Mutating a nanobody against an Escherichia coli HicB family protein

The target, a HicB family protein from Escherichia coli, possibly a single domain of it: MMKTRLLISQASNIITIKGQPAAVTFEADINAFRGKFLNVNGYCDFVATSIEALYREGESALDEWMADCEEDGIALFVKKSKNA

The starting nanobody, numbered sequentially along its chain: QVQLQESGGGLVAAGGSLRLSCAASGNISSIKNVGWYRQAPGKERELVASITSLGSEIYADSVKGRFTISRDNAKNTVYLAMASLKPEDTAVYYCAANVRRYLTVPIFSEGWYSYWGQGTQVTVSS

Structure prediction before any mutation:
């Protein structure tokens, strides 16, 4: 009971894109949803005006981010949230 | 490198319209996101509108319904169509772009955009 309401009421809206968790917040100043991948080594942020578009923007952002990290030889993800 | 050049600013009466252009040159195939920012005298620079590589259009609440951002990839140009202009829209308008998604800074911070134009003045008179 408390977990369900806490997740909803505290903007703990987590979506999963290609197996990666992203936190979703609504940004009133721009009237849009912002997604932030939680387990990346750096910033991989994305925005859209609907949840459906947010999934597409997030997938594109993650794909490009992974490609850029691979090109630069940078570790993609922090090691705490996987495989443990 | 990428260069951005704004044009289309000027003096306009309240209620009027202007269309700003941001022409990109240089290594333009790498541009991903483009945004418009503005800075009024004595104020911090603020986001006005942004368009992503997927075509998502993001607007500041203060301009939503009055301004429209669009992209013409054939001309390597992004536009800001401004309608129903108010004196409080008076500012220098800057175009900004980034060329990759891997970033060390949060989205929409000034560091999130790698390239900036020199700005174009918009003045709205009553």
């Amino acid at each position: 009971m408390m977990k369900t309401r806490l997740l909803i009421s505290q903007a703990s809206n987590i979506i999963t894109i290609k197996g990666q968790p992203a936190a979703v917040t609504f940004e009133a100043d721009i009237n849009a949803f912002r997604g932030k991948f939680l387990n990346v080594n750096g910033y991989c942020d994305f925005v859209a005006t609907s949840i459906e578009a947010l999934y597409r923007e997030g997938e594109s952002a993650l794909d490009e981010w992974m490609a850029d990290c691979e090109e630069d030889g940078i570790a993609l993800f922090v090691k705490k949230s996987k495989n443990a | 490198q990428v260069q951005l050049q704004e044009s289309g600013g000027g003096l306009v009466a309240a209620g009027g319209s202007l269309r700003l252009s941001c022409a990109a040159s240089g290594n333009i195939s790498s541009i991903k996101n483009v945004g418009w920012y503005r800075q009024a005298p004595g104020k911090e620079r603020e986001l006005v509108a942004s368009i992503t590589s997927l075509g998502s259009e993001i607007y500041a609440d203060s301009v939503k319904g009055r301004f429209t951002i669009s992209r013409d990839n054939a001309k390597n140009t992004v536009y800001l169509a401004m309608a129903s202009l108010k004196p409080e829209d008076t500012a220098v308008y800057y175009c900004a772009a980034n060329v990759r998604r891997y970033l060390t800074v949060p989205i929409f911070s000034e560091g999130w955009y790698s390239y900036w134009g020199q700005g174009t003045q918009v003045t709205v008179s009553s």

All structures and effects described here are computed predictions, and none has been confirmed by experiment.

The first step is T52H, in the nanobody's CDR2, and the modelled interface deteriorates. The original Thr52 rests against the target's helical Glu57 and hydrogen-bonds to it. The histidine cannot be placed reliably, so its contacts are unknown. Its ring may be too bulky for a site that suits a small hydroxyl side chain. The starting design remains the current lead.

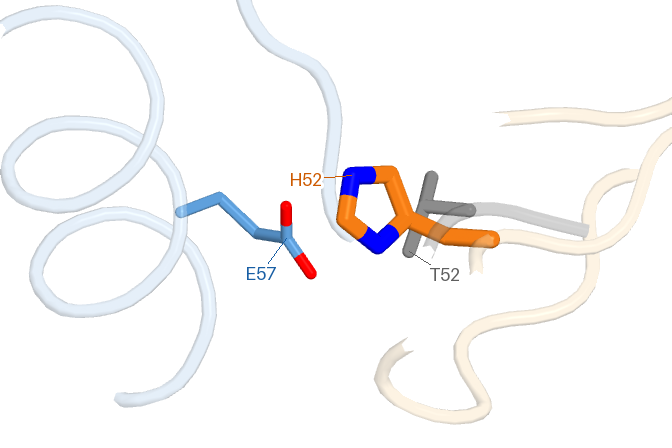
T52H near the target's Glu57, with the old side chain in gray, the new one in orange and target residues in blue. In every panel, a dashed line is a polar contact in that particular model; the text goes by what most predictions agree on, which may be fewer bonds.

Next comes L103W, in CDR3, and predicted affinity increases greatly. Leu103 contributes only a backbone hydrogen bond to the target's Tyr43. Tryptophan keeps that bond, settles against the target's Cys44, Glu64, Trp65 and Asp68, and hydrogen-bonds to Asp68. The indole probably suits this site because it offers both a broad surface and an NH donor between the target's loop and helix.

Its neighbours adjust as well. The nanobody's Arg101 gives up its contact with the target's Ala61 and its backbone bond to Asp68, but gains a bond to the Tyr43 backbone and a salt bridge with Asp45. The nanobody's Tyr102 leaves the target's Trp65. L103W is carried forward.

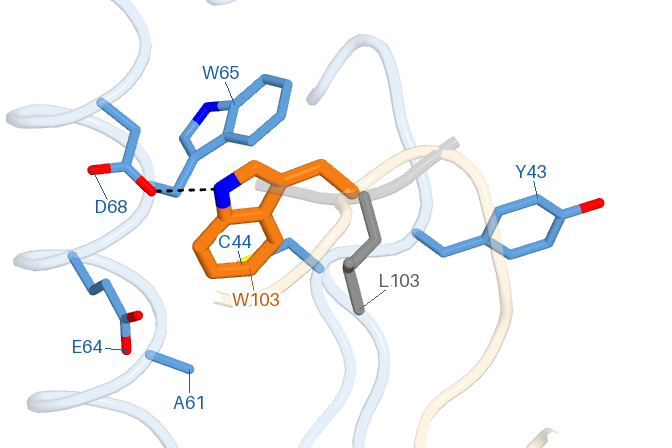
L103W with the target's Tyr43, Cys44, Ala61, Glu64, Trp65 and Asp68.

S56T, in CDR2, is predicted to strengthen binding. Serine and threonine both hydrogen-bond to the target's Glu57, but threonine also touches Ala48 on a target strand. Its extra methyl group seems to add nonpolar contact at no cost to the polar one. The current lead now carries L103W/S56T.

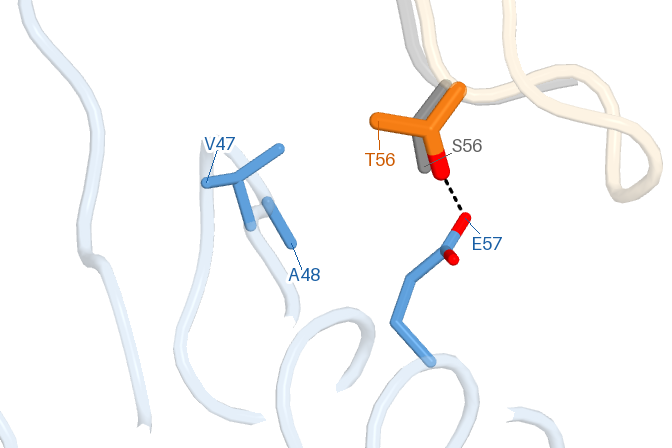
S56T with the target's Val47, Ala48 and Glu57.

With R101L, in CDR3, predicted affinity decreases. Arg101 bonds to the backbone of the target's Tyr43 and Asp45 and forms a salt bridge with Asp45. Leucine has neither the charge nor the side-chain donors for this, and merely grazes the target's Asp68. The nanobody's adjacent Arg100 also loses its bond to the Asp68 backbone. The arginine stays.

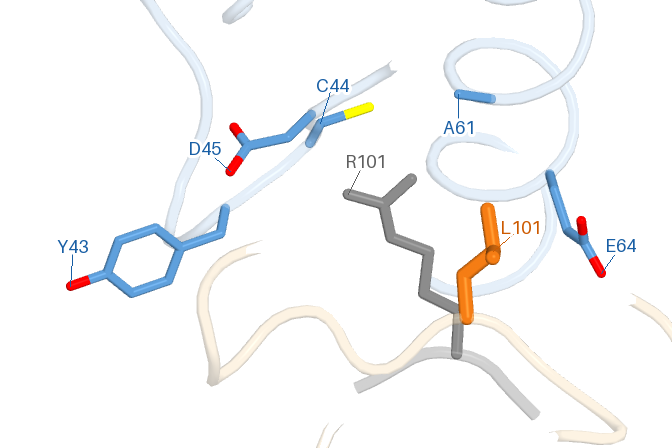
R101L with the target's Tyr43, Cys44, Asp45, Ala61 and Glu64.

The CDR3 mutation T104S leaves the modelled interface about the same. Threonine and serine each make only glancing contact with the target's Tyr43, so the methyl group that distinguishes them appears to do little here. The current lead keeps Thr104.

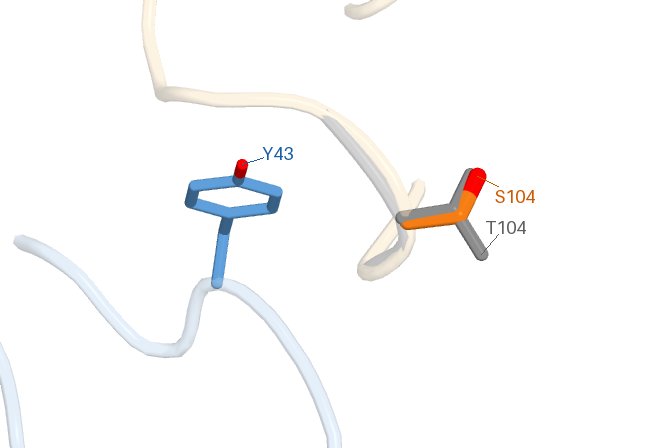
T104S beside the target's Tyr43.

N33W, in CDR1, is predicted to weaken binding severely. Asn33 has no lasting contact with the target, whereas tryptophan reaches the target's Val47. Meanwhile, the nanobody's Arg100 loses its bond to the target's Asp68 backbone, and Arg101 loses both its Tyr43 backbone bond and its Asp45 salt bridge. The large ring may crowd CDR3 out of position, costing more than the new contact is worth. The mutation is dropped.

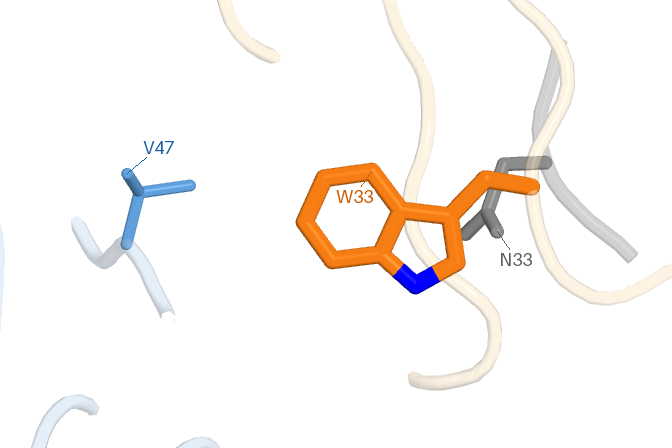
N33W beside the target's Val47.

The modelled interface deteriorates with L54T, in CDR2. Leu54 lies against the target's helix at Glu57 and Ser60, and threonine trades this packing for a hydrogen bond to Glu57. The nanobody's Thr52 then loses its hold on Glu57, and Thr56 comes away from the target's Ala48. Leucine's fit against the helix may help seat the rest of CDR2, and it is retained.

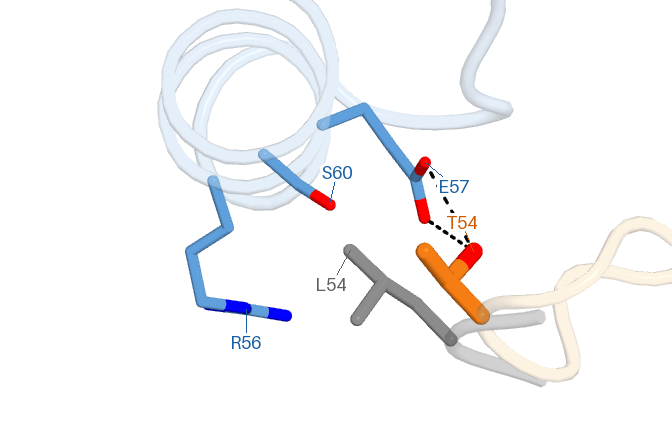
L54T with the target's Arg56, Glu57 and Ser60.

At the same position, L54E decreases predicted affinity. Glutamate preserves the contacts with the target's Glu57 and Ser60 and adds a hydrogen bond to Ser60, but the nanobody's Thr56 again loses the target's Ala48. A negative charge beside Glu57 is probably unfavorable, and the added bond does not appear to make up for replacing a nonpolar side chain. The current lead is unchanged.

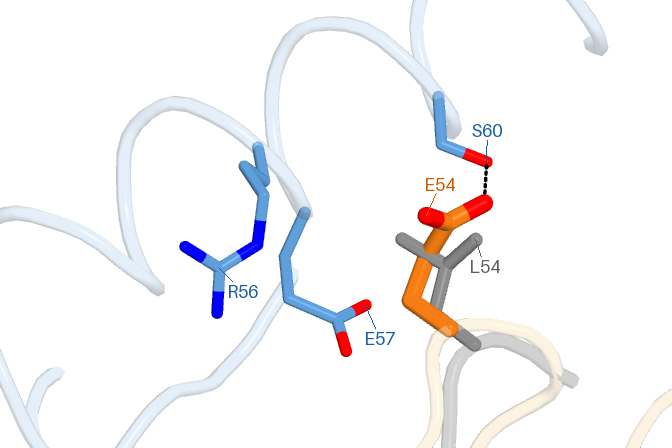
L54E with the target's Arg56, Glu57 and Ser60.

P106L, in CDR3, makes the modelled interface deteriorate sharply. Pro106 sits against the target's Tyr43, while leucine meets the target's Arg34 instead. The nanobody's Arg100 gains a salt bridge with the target's Glu71 but loses its bond to the Asp68 backbone. Arg101 gains a bond from its own backbone to Asp68, yet loses the Tyr43 bond and the Asp45 salt bridge. These shifts suggest that proline's rigid ring holds CDR3 in a shape that fits the target. Pro106 is kept.

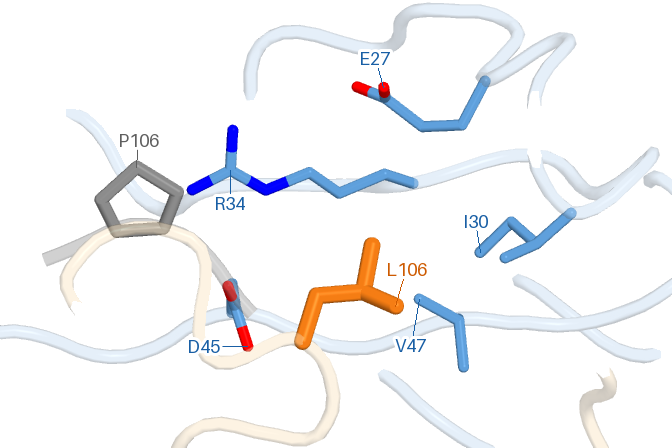
P106L, with the old nanobody laid onto the new pose, and the target's Glu27, Ile30, Arg34, Asp45 and Val47.

For Y59M, in CDR2, predicted affinity is essentially unchanged. Tyr59 only brushes the target's Asp29 and Ile30, and methionine only brushes Ile30. With so little contact either way, the aromatic ring seems to matter little to the interface. The current lead keeps the tyrosine.

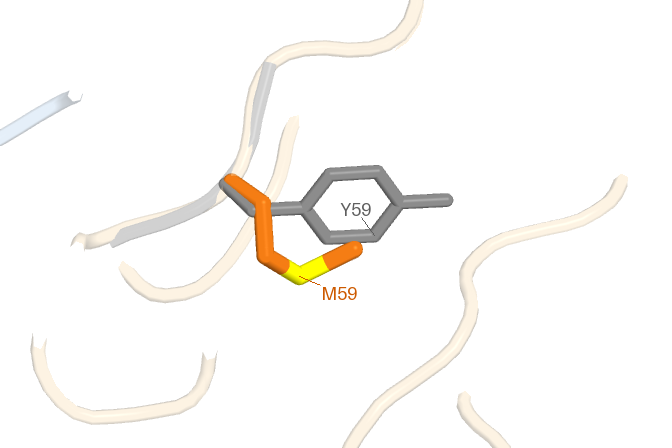
Y59M, with no target residue close enough to be drawn.

R101G, back in CDR3, is predicted to weaken binding. Glycine makes no consistent target contact, so arginine's bonds to the target's Tyr43 and Asp45 disappear. Elsewhere, the nanobody's Arg100 picks up a salt bridge with the target's Glu71, and Ile107 touches the target's Arg34. These gains apparently cannot replace the lost interactions, and the mutation is set aside.

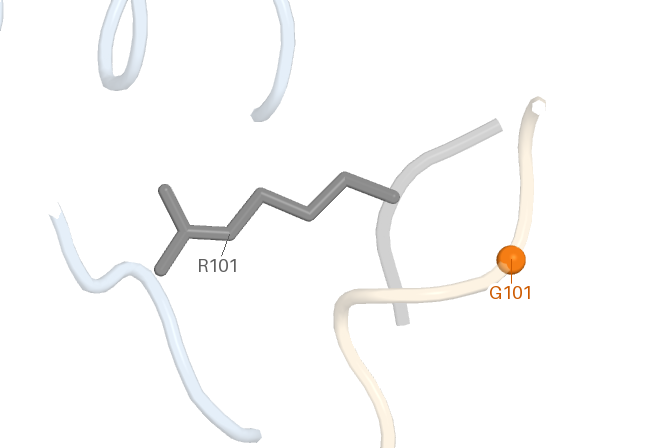
R101G, with the old nanobody laid onto the new pose and no target residue close enough to be drawn.

Predicted affinity decreases steeply with L54Y, in CDR2. Of leucine's contacts on the target's helix, tyrosine keeps Ser60 but loses Glu57, and the nanobody's Thr56 once more parts from the target's Ala48. The ring may be too large to sit where leucine does, although the contact changes alone do not explain the size of the drop. Leu54 stays, having fared better than a smaller polar, an acidic and an aromatic replacement.

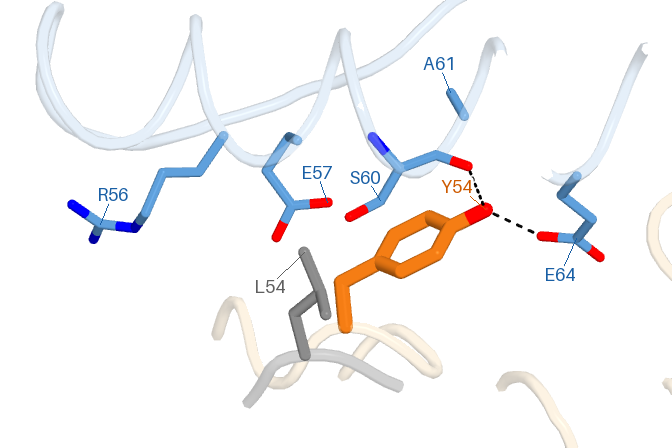
L54Y with the target's Arg56, Glu57, Ser60, Ala61 and Glu64.

The next step is R101T, and the modelled interface deteriorates. Threonine hydrogen-bonds to the target's helical Glu64, but makes none of arginine's bonds to Tyr43 and Asp45. A short, neutral side chain can evidently find a polar partner here without matching what the long, charged one provides. Arg101 remains.

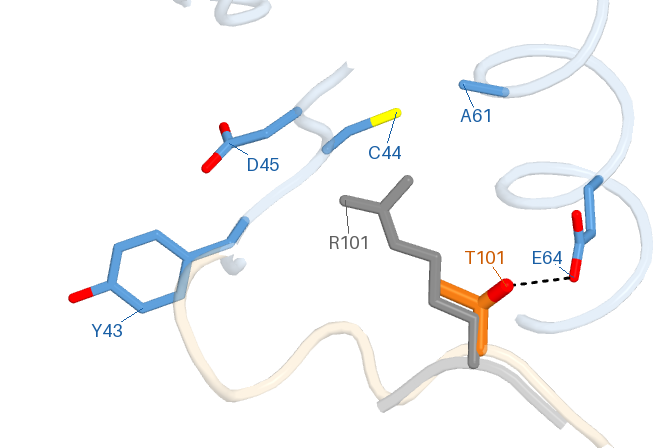
R101T with the target's Tyr43, Cys44, Asp45, Ala61 and Glu64.

P106W is predicted to weaken binding substantially. Tryptophan abandons proline's contact with the target's Tyr43 and lies against Glu27 and Arg34. The nanobody's Arg100 gains a salt bridge with the target's Glu71, and Arg101 gains contact with Ala61 and a salt bridge with Glu64. However, these arginines lose their respective bonds to the Asp68 and Tyr43 backbones, and the nanobody's Thr56 loses the target's Ala48. As with leucine, replacing the proline seems to unsettle CDR3, so the current lead stands.

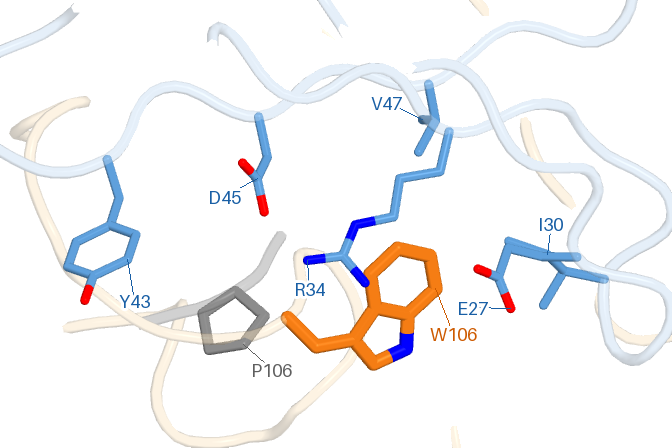
P106W with the target's Glu27, Ile30, Arg34, Tyr43, Asp45 and Val47.

K32Y, in CDR1, brings a large decrease in predicted affinity. Lys32 lies against the target's Glu64 and forms a salt bridge with it, whereas tyrosine keeps the contact without the charge pairing. The nanobody's Arg100 also loses its bond to the target's Asp68 backbone and its salt bridge with Asp72, and Arg101 loses its Tyr43 bond. This acidic helix face probably favors a flexible, positive side chain over a neutral ring. Lys32 is retained.

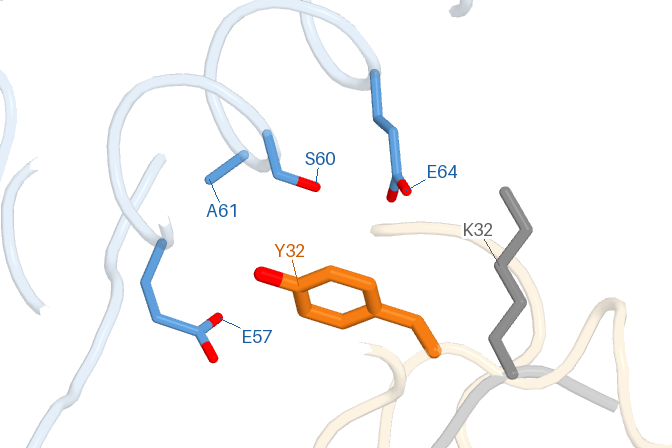
K32Y with the target's Glu57, Ser60, Ala61 and Glu64.

The modelled interface deteriorates markedly with I58Y, in CDR2. Ile58 nestles in a nonpolar patch formed by the target's Ile30, Val47 and Ala48, of which tyrosine touches only Val47. The nanobody's Thr56 loses Ala48 too, and Arg101 loses its Tyr43 bond and Asp45 salt bridge. The patch seems to fit a compact, branched side chain, and a long ring may push the partners out of alignment. The mutation is not kept.

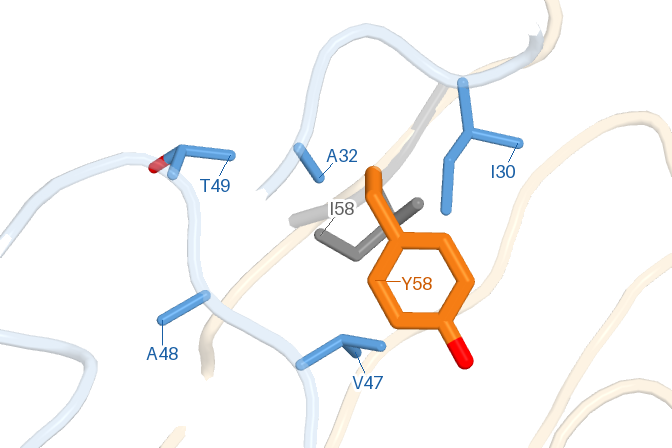
I58Y with the target's Ile30, Ala32, Val47, Ala48 and Thr49.

R101N decreases predicted affinity. Asparagine touches and hydrogen-bonds to the target's Glu64 in place of arginine's bonds to Tyr43 and Asp45. The nanobody's Arg100 and Trp103 both lose their packing against the target's Asp68, and Arg100 also loses its bond to that residue's backbone. All the replacements tried here lack arginine's reach and positive charge, which is the likeliest reason they fall short. The current lead keeps Arg101.

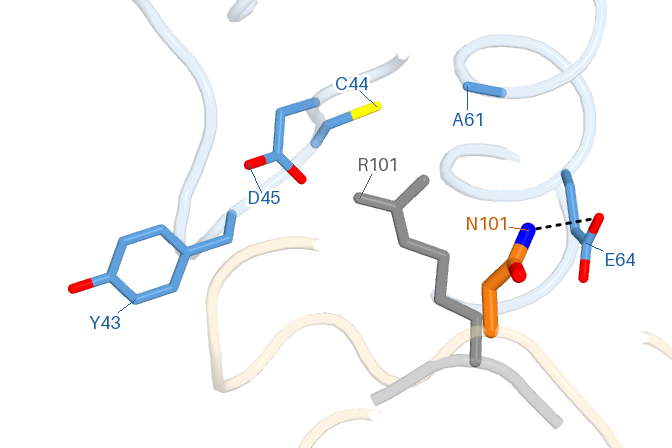
R101N with the target's Tyr43, Cys44, Asp45, Ala61 and Glu64.

With T52S, in CDR2, the modelled interface improves. Serine keeps threonine's hydrogen bond to the target's Glu57 but no longer presses against that residue, and the nanobody's Thr56 now does so instead. Removing the methyl group may let the loop settle more comfortably around the glutamate, which would also fit the result for the bulkier histidine. T52S joins the current lead.

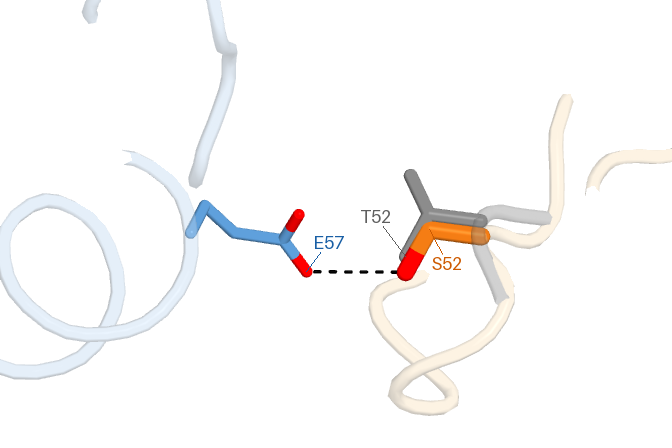
T52S beside the target's Glu57.

The best design overall carries T52S/S56T/L103W. Its interface is modelled with confidence, and its predicted affinity is far higher than that of the starting nanobody.

Final sequence: QVQLQESGGGLVAAGGSLRLSCAASGNISSIKNVGWYRQAPGKERELVASISSLGTEIYADSVKGRFTISRDNAKNTVYLAMASLKPEDTAVYYCAANVRRYWTVPIFSEGWYSYWGQGTQVTVSS

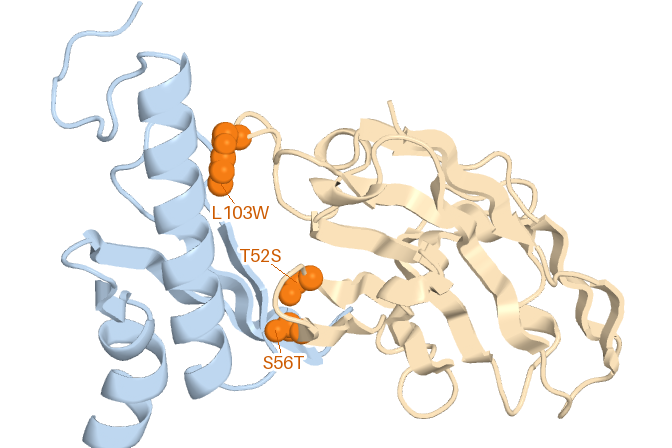
The whole final complex, with the target in pale blue, the nanobody in pale orange and the side chains that differ from the start as orange spheres.

Against this target, the predictions favor positive side chains facing its acidic residues: the nanobody's Lys32 at the target's Glu64, Arg100 at Asp68 and Asp72, and Arg101 at Asp45. They favor tryptophan at nanobody position 103, where it bridges the target's Tyr43–Cys44 loop and the helix bearing Trp65 and Asp68, and a rigid proline at position 106 against the target's Tyr43. Around the target's Glu57, the preferred arrangement is small hydroxyl side chains, Ser52 and Thr56, with Leu54 lying along the helix. The nonpolar patch around the target's Val47 is covered by the nanobody's Ile58, Ile107 and Phe108, while Ile107 and the framework's Asp61 make backbone hydrogen bonds to the target's Asp45 and Asp29, respectively. Of the nanobody's contact residues, Asp61, Arg100, Ile107 and Phe108 are not mutated here, so their roles are inferred from contacts alone.

The predictions disfavor large rings at nanobody positions 32, 33, 52, 54 and 58, polar or acidic replacements for Leu54, neutral replacements for Arg101, and bulky ones for Pro106. Positions 59 and 104 tolerate the mutations tried without gaining from them. New contacts tend to be favored when they preserve the bonds around them, especially those of the CDR3 arginines.